Mutating an antibody Fv against a bacterial PIN family toxin

The target is a bacterial toxin-antitoxin system toxin component of the PIN family: MKIFTDTNVLVSAFTARGLCADLLEVILADHQLITGEIVLTELERVLTKKLNVPQNKVSKTLLFLRKYQIEPIPDKPSDVKVRDEDDRCVLESALRAKADILVTGDKDLLVIANNVPQLKIISPRGFWELLKE

The starting Fv, numbered sequentially along each chain: VH: QVQLVQSGAEVKKPGASVKVSCKGSGYTFTDLRMHWVRQAPGQRLEWIGEIVLPIEMVKYNQKFKGRVTLTVDISASTAYMELSSLRSEDTAVYYCARLAVHGEDGRDIWGQGTLVTVSS VL: DVVMTQSPLSLPVTPGEPASISCRSSQSLVDSDGDSLLNWYLQKPGQSPQLLIYGASNRASGVPDRFSGSGSGTDFTLKISRVEAEDVGVYYCMQLLHDPLTFGQGTKVEIK

In silico complex, binder last:
Amino acid sequence: MKIFTDTNVLVSAFTARGLCADLLEVILADHQLITGEIVLTELERVLTKKLNVPQNKVSKTLLFLRKYQIEPIPDKPSDVKVRDEDDRCVLESALRAKADILVTGDKDLLVIANNVPQLKIISPRGFWELLKE
Amino acid sequence: QVQLVQSGAEVKKPGASVKVSCKGSGYTFTDLRMHWVRQAPGQRLEWIGEIVLPIEMVKYNQKFKGRVTLTVDISASTAYMELSSLRSEDTAVYYCARLAVHGEDGRDIWGQGTLVTVSS
Amino acid sequence: DVVMTQSPLSLPVTPGEPASISCRSSQSLVDSDGDSLLNWYLQKPGQSPQLLIYGASNRASGVPDRFSGSGSGTDFTLKISRVEAEDVGVYYCMQLLHDPLTFGQGTKVEIK
Repeated sequence: MKIFTDTNVLVSAFTARGLCADLLEVILADHQLITGEIVLTELERVLTKKLNVPQNKVSKTLLFLRKYQIEPIPDKPSDVKVRDEDDRCVLESALRAKADILVTGDKDLLVIANNVPQLKIISPRGFWELLKE
Repeated sequence: QVQLVQSGAEVKKPGASVKVSCKGSGYTFTDLRMHWVRQAPGQRLEWIGEIVLPIEMVKYNQKFKGRVTLTVDISASTAYMELSSLRSEDTAVYYCARLAVHGEDGRDIWGQGTLVTVSS
Repeated sequence: DVVMTQSPLSLPVTPGEPASISCRSSQSLVDSDGDSLLNWYLQKPGQSPQLLIYGASNRASGVPDRFSGSGSGTDFTLKISRVEAEDVGVYYCMQLLHDPLTFGQGTKVEIK
């Protein structure tokens, strides 16, 4: 499956042992990881400014992720109404990438999941439960 | 199929250093975390630390802080644990491991272990 | 450090009998997602540890259904419904929530 991950999933996977780390490993091993330029930009900001990761390690992390499909920043956000404009760009990126699943912990995206029938928008927990089926 | 293959046994004198390698094979080296664990003869398993491979962020068991260094060479699919200022009580089997919270087929993987003997 | 306490430390069994191993944590192992980050391992003589149970109650792939895990928070149990000869070795619980990661003392299971 083509699995689009947002910034929060990636940050959680890199900073904590748990569900997001294990999910990312499964995606890298058995599925097709997709993300977007908007996600990589925010990831760089979070690693650098919030987590104080040295720039050489941030660069190595981004270089690692760029081996996978990286959707360009869309020229227009999604028409689907989402409270945060950045979330609309994440959603549009996942749609343009023709992802099967958008895995996100973001409540703003999860609450509108039923409004986007062409894309399964689910939590990290929901994705794990889906793999069990 | 996925394997962690460690370097061979080492005999060291007190005060020396040892560097154990751990090479991933089978699948792409896609693990996010590599853990290091040791077991002295007749003792319980003891966690040394972890490295988050893409960002090379480390956490050490405070017991070993100042003496242990965890590194990785991503291009060689190899992680390393270096332990300095060796003492006789550092005699143990040293393991690298991928430890999963929500494991699945082949996701919790241990190396074969490396015996390090510290003797005068 | 989180102290992991196993009981019993030695467990002689007759093949076909059930076995039960207790593990108690000095702190809660429940993470922010509601998962209990407690794994059970079997270490056979001369071998690396083998994952049996992850997240307190989930069997790892390839682990026979005679192994089951239960509990949450601070009190956990590994059960073997019918012990077989290949089940001998030392069983460890390990917590993965708190730094440093810590193991129980081990429970040696052996045939009478």

All structures and binding outcomes here are predictions from modelling, not measurements.

1. What does heavy E56Q/R98L with light D33E/L96F do to the starting design? Prediction: Predicted affinity is about the same, so the starting design stays. Heavy Gln56 replaces a salt bridge to target Lys60 with a hydrogen bond, and heavy Leu98 gives up the bridge to target Glu25. Light Glu33 and Phe96 add packing against target Leu19 and Arg17, respectively, which may offset the lost charge pairs.

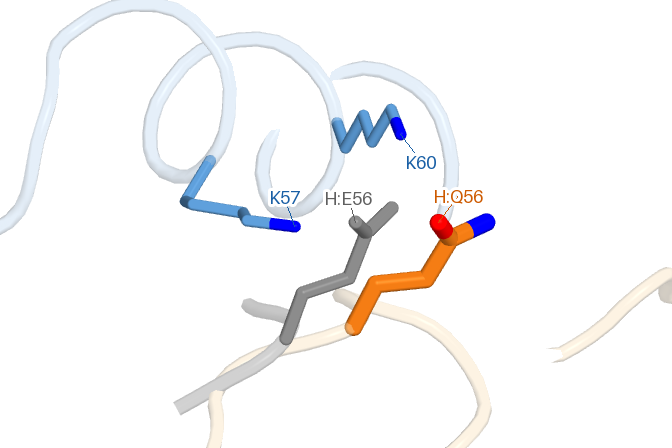
Heavy E56Q near target Lys57 and Lys60, with the old side chain gray, the new one orange and target residues blue. Here and below, any dashes link polar atoms that lie close in one sampled model; the text goes by what most predictions agree on, which may be fewer bonds.

2. How does heavy H102T/G103I, in CDR-H3, compare with the starting design? Prediction: Predicted affinity is far higher, and this becomes the best design so far. Heavy Thr102 keeps histidine's backbone hydrogen bond to target Asp22 and adds another hydrogen bond to it. Where heavy Gly103 hardly reached the target, isoleucine lies against Leu19, Asp22, Leu23 and Trp128 and makes a backbone bond to Asp22. A small polar residue beside a hydrophobic one seems to suit this helical surface, though neither is tested alone.

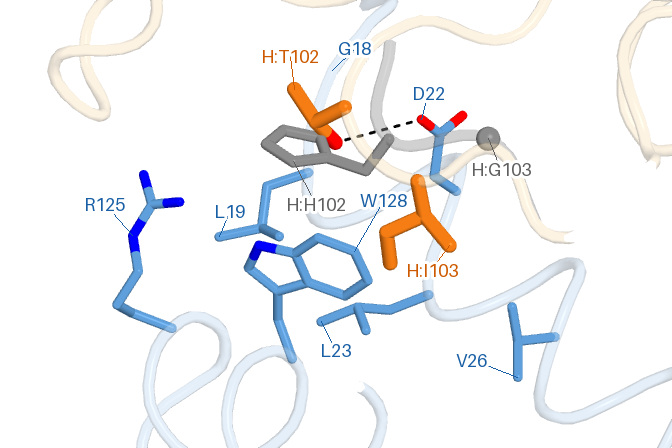
Heavy H102T/G103I with target Leu19, Asp22, Leu23 and Trp128.

3. What follows from adding heavy T30M/I55W and light L96Y/D99Q? Prediction: The mutant is expected to be a much weaker binder and is dropped. Previously, heavy Thr30 touched target Leu28, heavy Ile55 rested on target Phe14 and Thr61, and both light residues held target Arg17. The mutant cannot be placed reliably on the target, so there are no new contacts to explain the result.

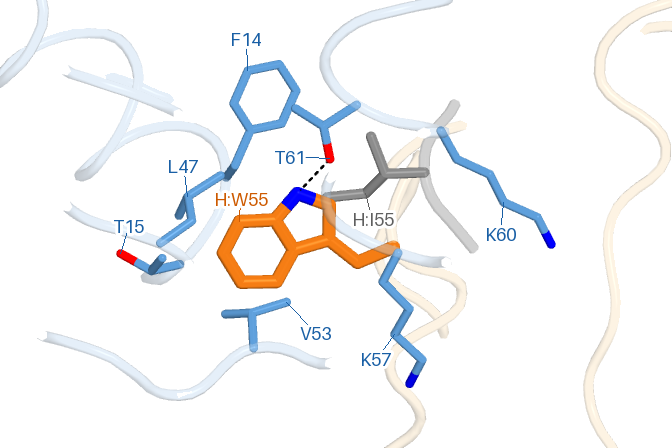
Heavy I55W with target Phe14, Lys57 and Thr61.

4. Does heavy E104D/D105Y alter binding? Prediction: Predicted affinity hardly moves, and the pair is not kept. Heavy position 104 makes no stable contact either way. Heavy Tyr105 replaces a like-charge approach to target Asp30 with a hydrogen bond and leans on target Val26 and Trp128. These contacts look favorable and do not explain the lack of gain.

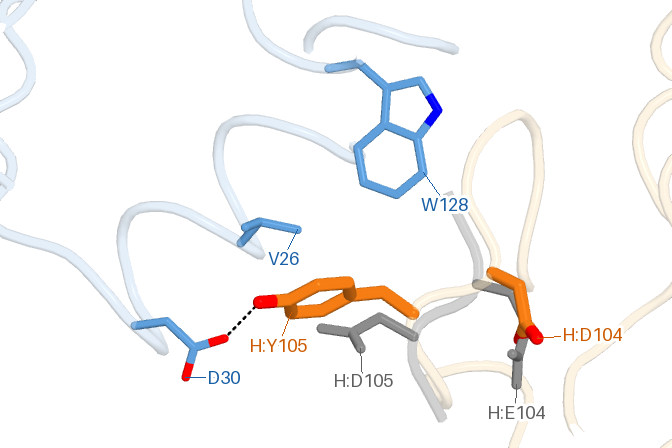
Heavy E104D/D105Y with target Val26, Asp30 and Trp128.

5. How does light Y54D/D99Y fare? Prediction: It is predicted to destabilize the complex greatly and is set aside. Light position 54, in the framework, has no steady contact before or after. Light Tyr99 touches and hydrogen-bonds to target Arg17, but cannot form aspartate's salt bridge. Losing that negative charge may be costly, especially as heavy Arg33 now lies close to the same target arginine.

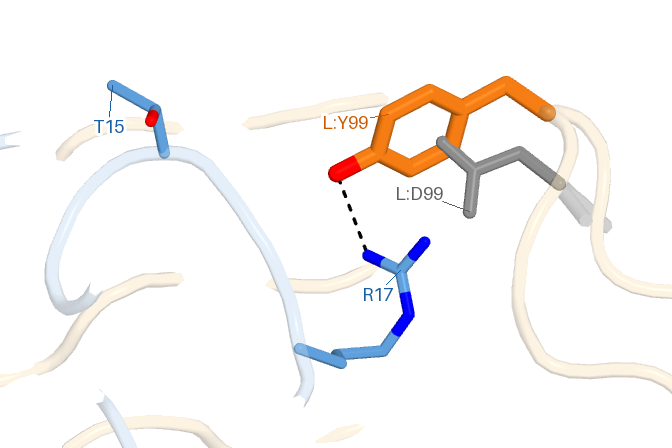
Light D99Y with target Thr15 and Arg17.

6. What is the effect of heavy R33G/V52L/T102V/R107G? Prediction: Predicted affinity is far lower, so mutant 2 remains the best design so far. Heavy Gly33 loses arginine's hydrogen bonds to the backbone of target Ala13, Phe14 and Ala16. Heavy Val102, lacking a hydroxyl, loses one bond to target Asp22. Heavy Leu52 meets target Thr15, and heavy Gly107 gives up only glancing contacts. The missing hydrogen bonds are a plausible cause.

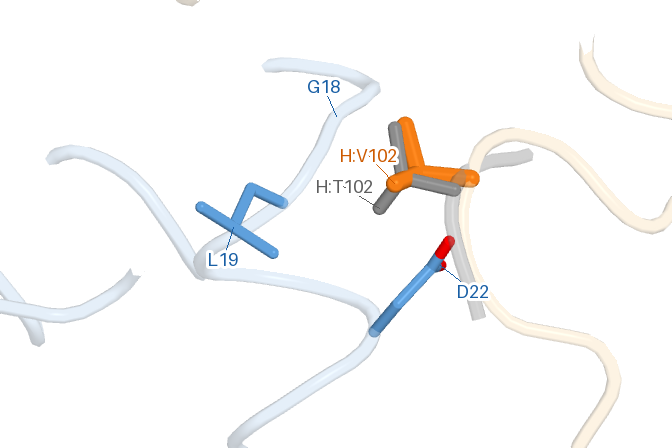
Heavy T102V with target Gly18, Leu19 and Asp22.

7. What happens with heavy R33I and light D33Y/D99W/L101Q? Prediction: A weaker binder is expected, and nothing is kept. Heavy Ile33 still touches target Arg17 but loses the bonds to target Ala13, Phe14 and Ala16. Light Trp99 forfeits the salt bridge to Arg17, and light Gln101 only grazes it. Wider packing by light Tyr33, on target Leu19, Cys20 and Pro124, apparently cannot compensate.

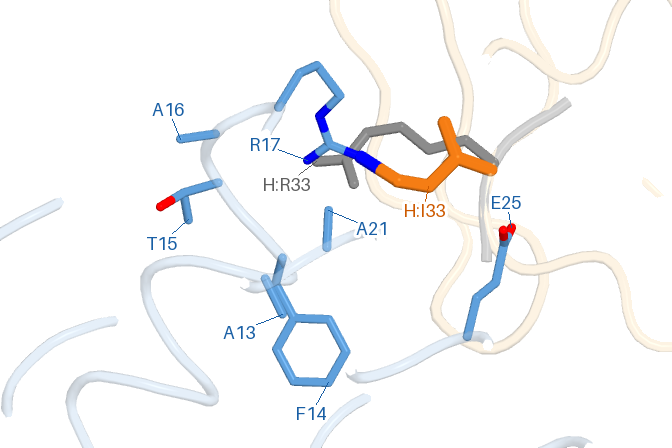
Heavy R33I with target Ala13, Phe14, Ala16, Arg17 and Glu25.

8. Where does heavy R33G/E56D/T102V/R107G stand? Prediction: Its predicted affinity is lower, and it is discarded. Heavy Asp56 retains the salt bridge to target Lys60 without glutamate's packing. The other three mutations recur from mutant 6, again removing hydrogen bonds from heavy positions 33 and 102 and faint contacts from 107. The repeat suggests those bonds matter, without separating their contributions.

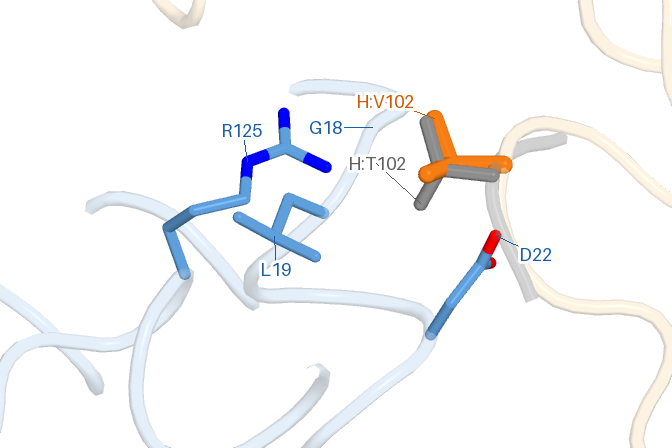
Heavy T102V with target Gly18, Leu19, Asp22 and Arg125.

9. How does the complex respond to heavy E56P/T102Q with light D31H/D35Q? Prediction: Strong destabilization is predicted, so these are left behind. Heavy Pro56 loses the salt bridge to target Lys60, and light Gln35 reduces the bridge to target Arg125 to a hydrogen bond, although light Asp33 picks one up. Heavy Gln102 trades one bond to target Asp22 for one to the Leu19 backbone, while light His31 has no stable contact. Disrupting the original charge pairs may contribute.

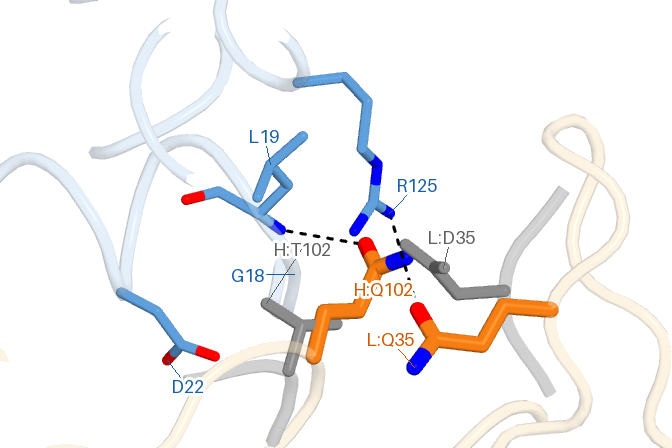
Heavy T102Q and light D35Q with target Leu19, Asp22 and Arg125.

10. What comes of heavy H35E/P54F/E56T/V101T? Prediction: This is expected to be a weaker binder and is not retained. Heavy Thr101 exchanges packing on target Arg17 and Gly18 for a hydrogen bond to Asp22, and heavy Thr56 loses the bridge to target Lys60. Either could be costly. Heavy Phe54 meets target Phe64 as proline did, and heavy position 35 stays marginal.

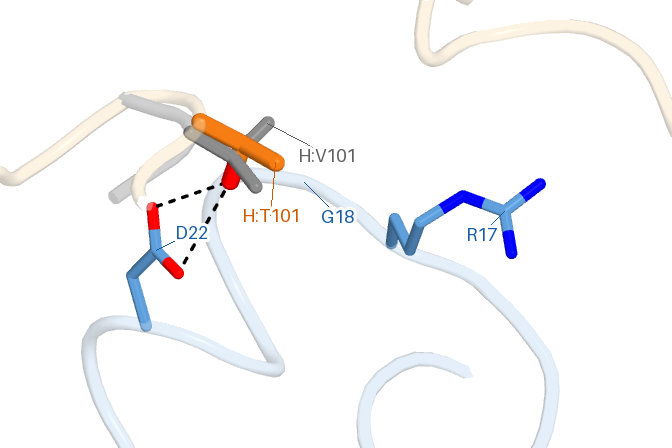
Heavy V101T with target Arg17, Gly18 and Asp22.

11. Does heavy D31T/I55L with light Y54R/H98R shift binding? Prediction: Predicted affinity is much lower, and mutant 2 stays. Heavy Thr31 removes a like charge near target Glu25, heavy Leu55 keeps isoleucine's partners, target Phe14 and Thr61, and both new arginines only brush the target. These contacts explain little. The cause may be indirect, since heavy Arg33 loses its bond to target Phe14 and approaches the positive charge of target Arg17.

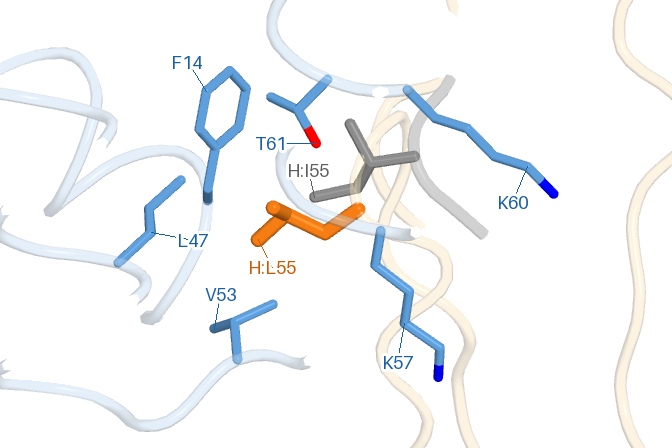
Heavy I55L with target Phe14, Lys57 and Thr61.

12. What does heavy D31I/V52I/D105Y/R107G do? Prediction: It is predicted to stabilize the complex and becomes the best design so far. Heavy Ile31 and Tyr105 remove negative charges near target Glu25 and Asp30. The tyrosine also lies on target Val26 and Ala29 and hydrogen-bonds to Asp30. Heavy Ile52 packs against target Phe14, which valine scarcely reached, and heavy Gly107 sheds only faint contacts. Less repulsion and fuller packing probably help, but D105Y brought no gain in mutant 4, so credit belongs to the combination.

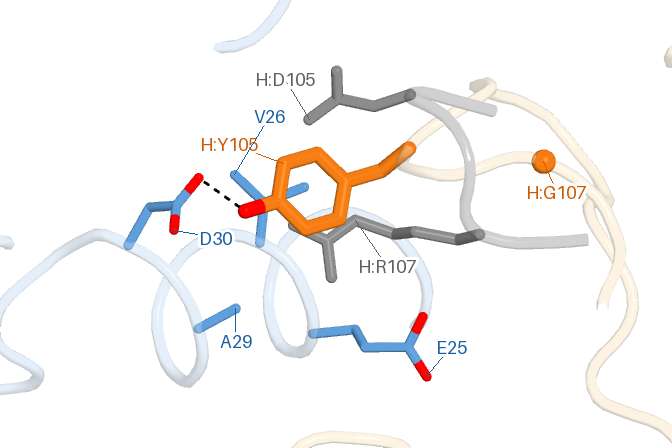
Heavy D105Y/R107G with target Glu25, Val26, Ala29 and Asp30.

13. How does adding heavy T30L/L32F/P54W and light D35A compare with mutant 12? Prediction: Predicted affinity is lower, and the mutations are dropped. Light Ala35 loses the salt bridge to target Arg125, and heavy Leu30 loses threonine's packing on target Leu28 and Ala29. Heavy Phe32 reaches target Ala13 and Phe14 but leaves Ala21, while heavy Trp54 finds no partner beyond target Phe64. The extra bulk seemingly fails to repay the losses.

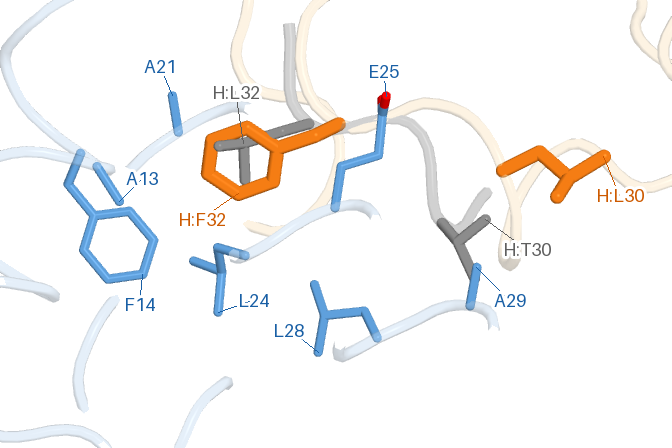
Heavy T30L/L32F with target Phe14, Leu24, Glu25, Leu28 and Ala29.

14. What results from heavy I31P/R33M/I103G/Y105D? Prediction: A far weaker binder is expected, so mutant 12 stays. Heavy Gly103 abandons target Asp22, Leu23 and Trp128. Heavy Met33 touches target Arg17 without arginine's bonds to the target backbone, and heavy Asp105 restores the like charge beside target Asp30. All three may contribute, whereas heavy Pro31 loses only a slight contact.

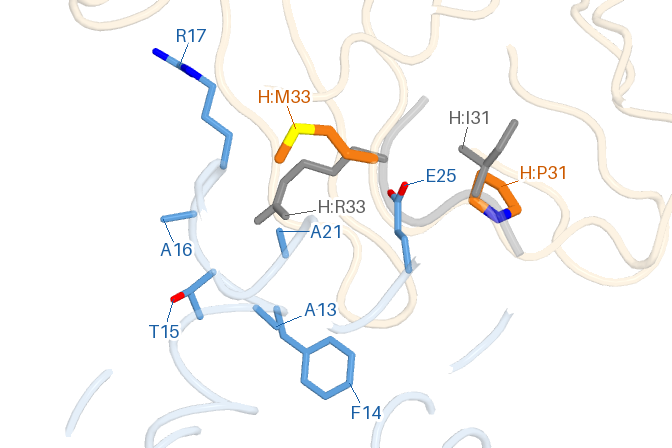
Heavy I31P/R33M with target Ala13, Ala16, Arg17 and Glu25.

15. How does heavy R33H/Y105D perform? Prediction: The pair is predicted to destabilize the complex and is not carried forward. Heavy His33 preserves the bonds to the backbone of target Ala13 and Ala16 and adds packing. Heavy Asp105 swaps tyrosine's hydrogen bond to target Asp30 for likely repulsion. That is a plausible cause, though heavy Ile55 also slips off target Thr61 and Phe64.

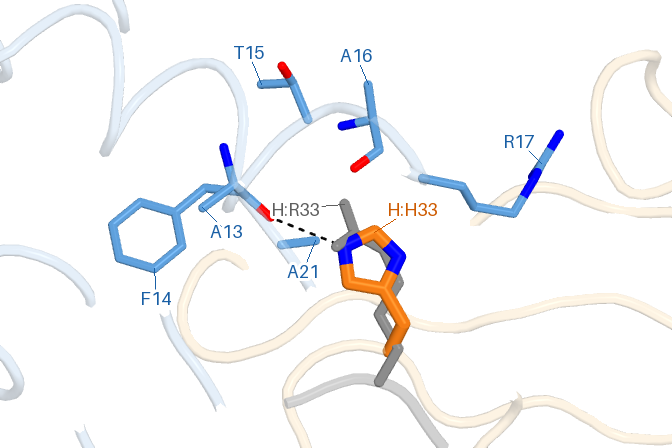
Heavy R33H with target Ala13, Ala16, Arg17 and Ala21.

16. What changes with heavy P54I and light D35N? Prediction: Predicted affinity is lower, and neither is kept. Heavy Ile54 contacts target Phe64 just as proline did, but neutral light Asn35 loses the salt bridge to target Arg125. Together with mutants 9 and 13, this suggests the negative charge matters, although it is never changed alone.

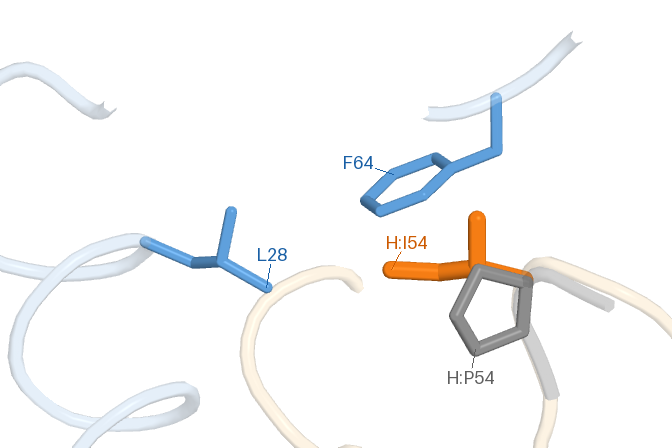
Heavy P54I with target Leu28 and Phe64.

The best design overall is mutant 12, carrying heavy D31I/V52I/H102T/G103I/D105Y/R107G and an unchanged light chain. Its interface is confidently modelled, and its predicted affinity is far higher than that of the starting design.

Its sequence is: VH: QVQLVQSGAEVKKPGASVKVSCKGSGYTFTILRMHWVRQAPGQRLEWIGEIILPIEMVKYNQKFKGRVTLTVDISASTAYMELSSLRSEDTAVYYCARLAVTIEYGGDIWGQGTLVTVSS VL: DVVMTQSPLSLPVTPGEPASISCRSSQSLVDSDGDSLLNWYLQKPGQSPQLLIYGASNRASGVPDRFSGSGSGTDFTLKISRVEAEDVGVYYCMQLLHDPLTFGQGTKVEIK

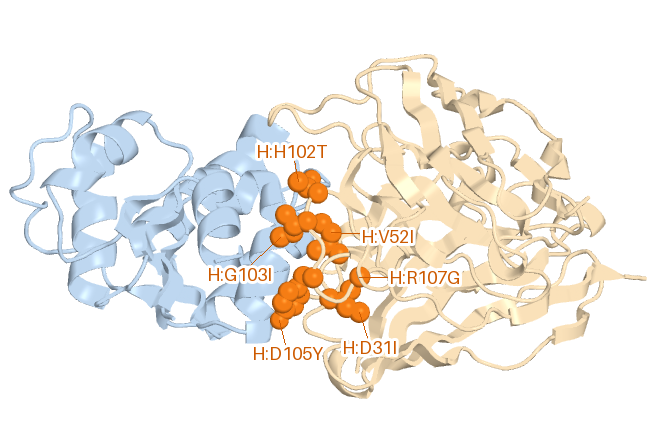
The final complex, with the target pale blue, the binder pale orange and side chains that differ from the start as orange spheres.

The predictions favor a CDR-H3 that covers the target from Leu19 to Asp30. That means a small hydrogen-bonding threonine at heavy 102, a hydrophobic isoleucine at heavy 103 reaching target Trp128 and, less certainly, tyrosine at heavy 105. They also favor aliphatic packing by heavy Leu32 on target Ala21 and Leu24, and by heavy Ile52, Pro54 and Ile55 around target Phe14 and Phe64.

Among polar contacts, they favor heavy Arg33 bonding to the target backbone, and acidic side chains at light 99, light 35 and heavy 56 facing target Arg17, Arg125 and Lys60, respectively. Heavy Glu50 and Arg98 supply further bridges to target Arg17 and Glu25. Because every mutant combines mutations, these preferences are inferences. With that caution, the predictions argue against neutralizing light Asp35 or Asp99, replacing heavy Arg33, returning heavy 103 to glycine, or placing acidic side chains beside target Glu25 and Asp30.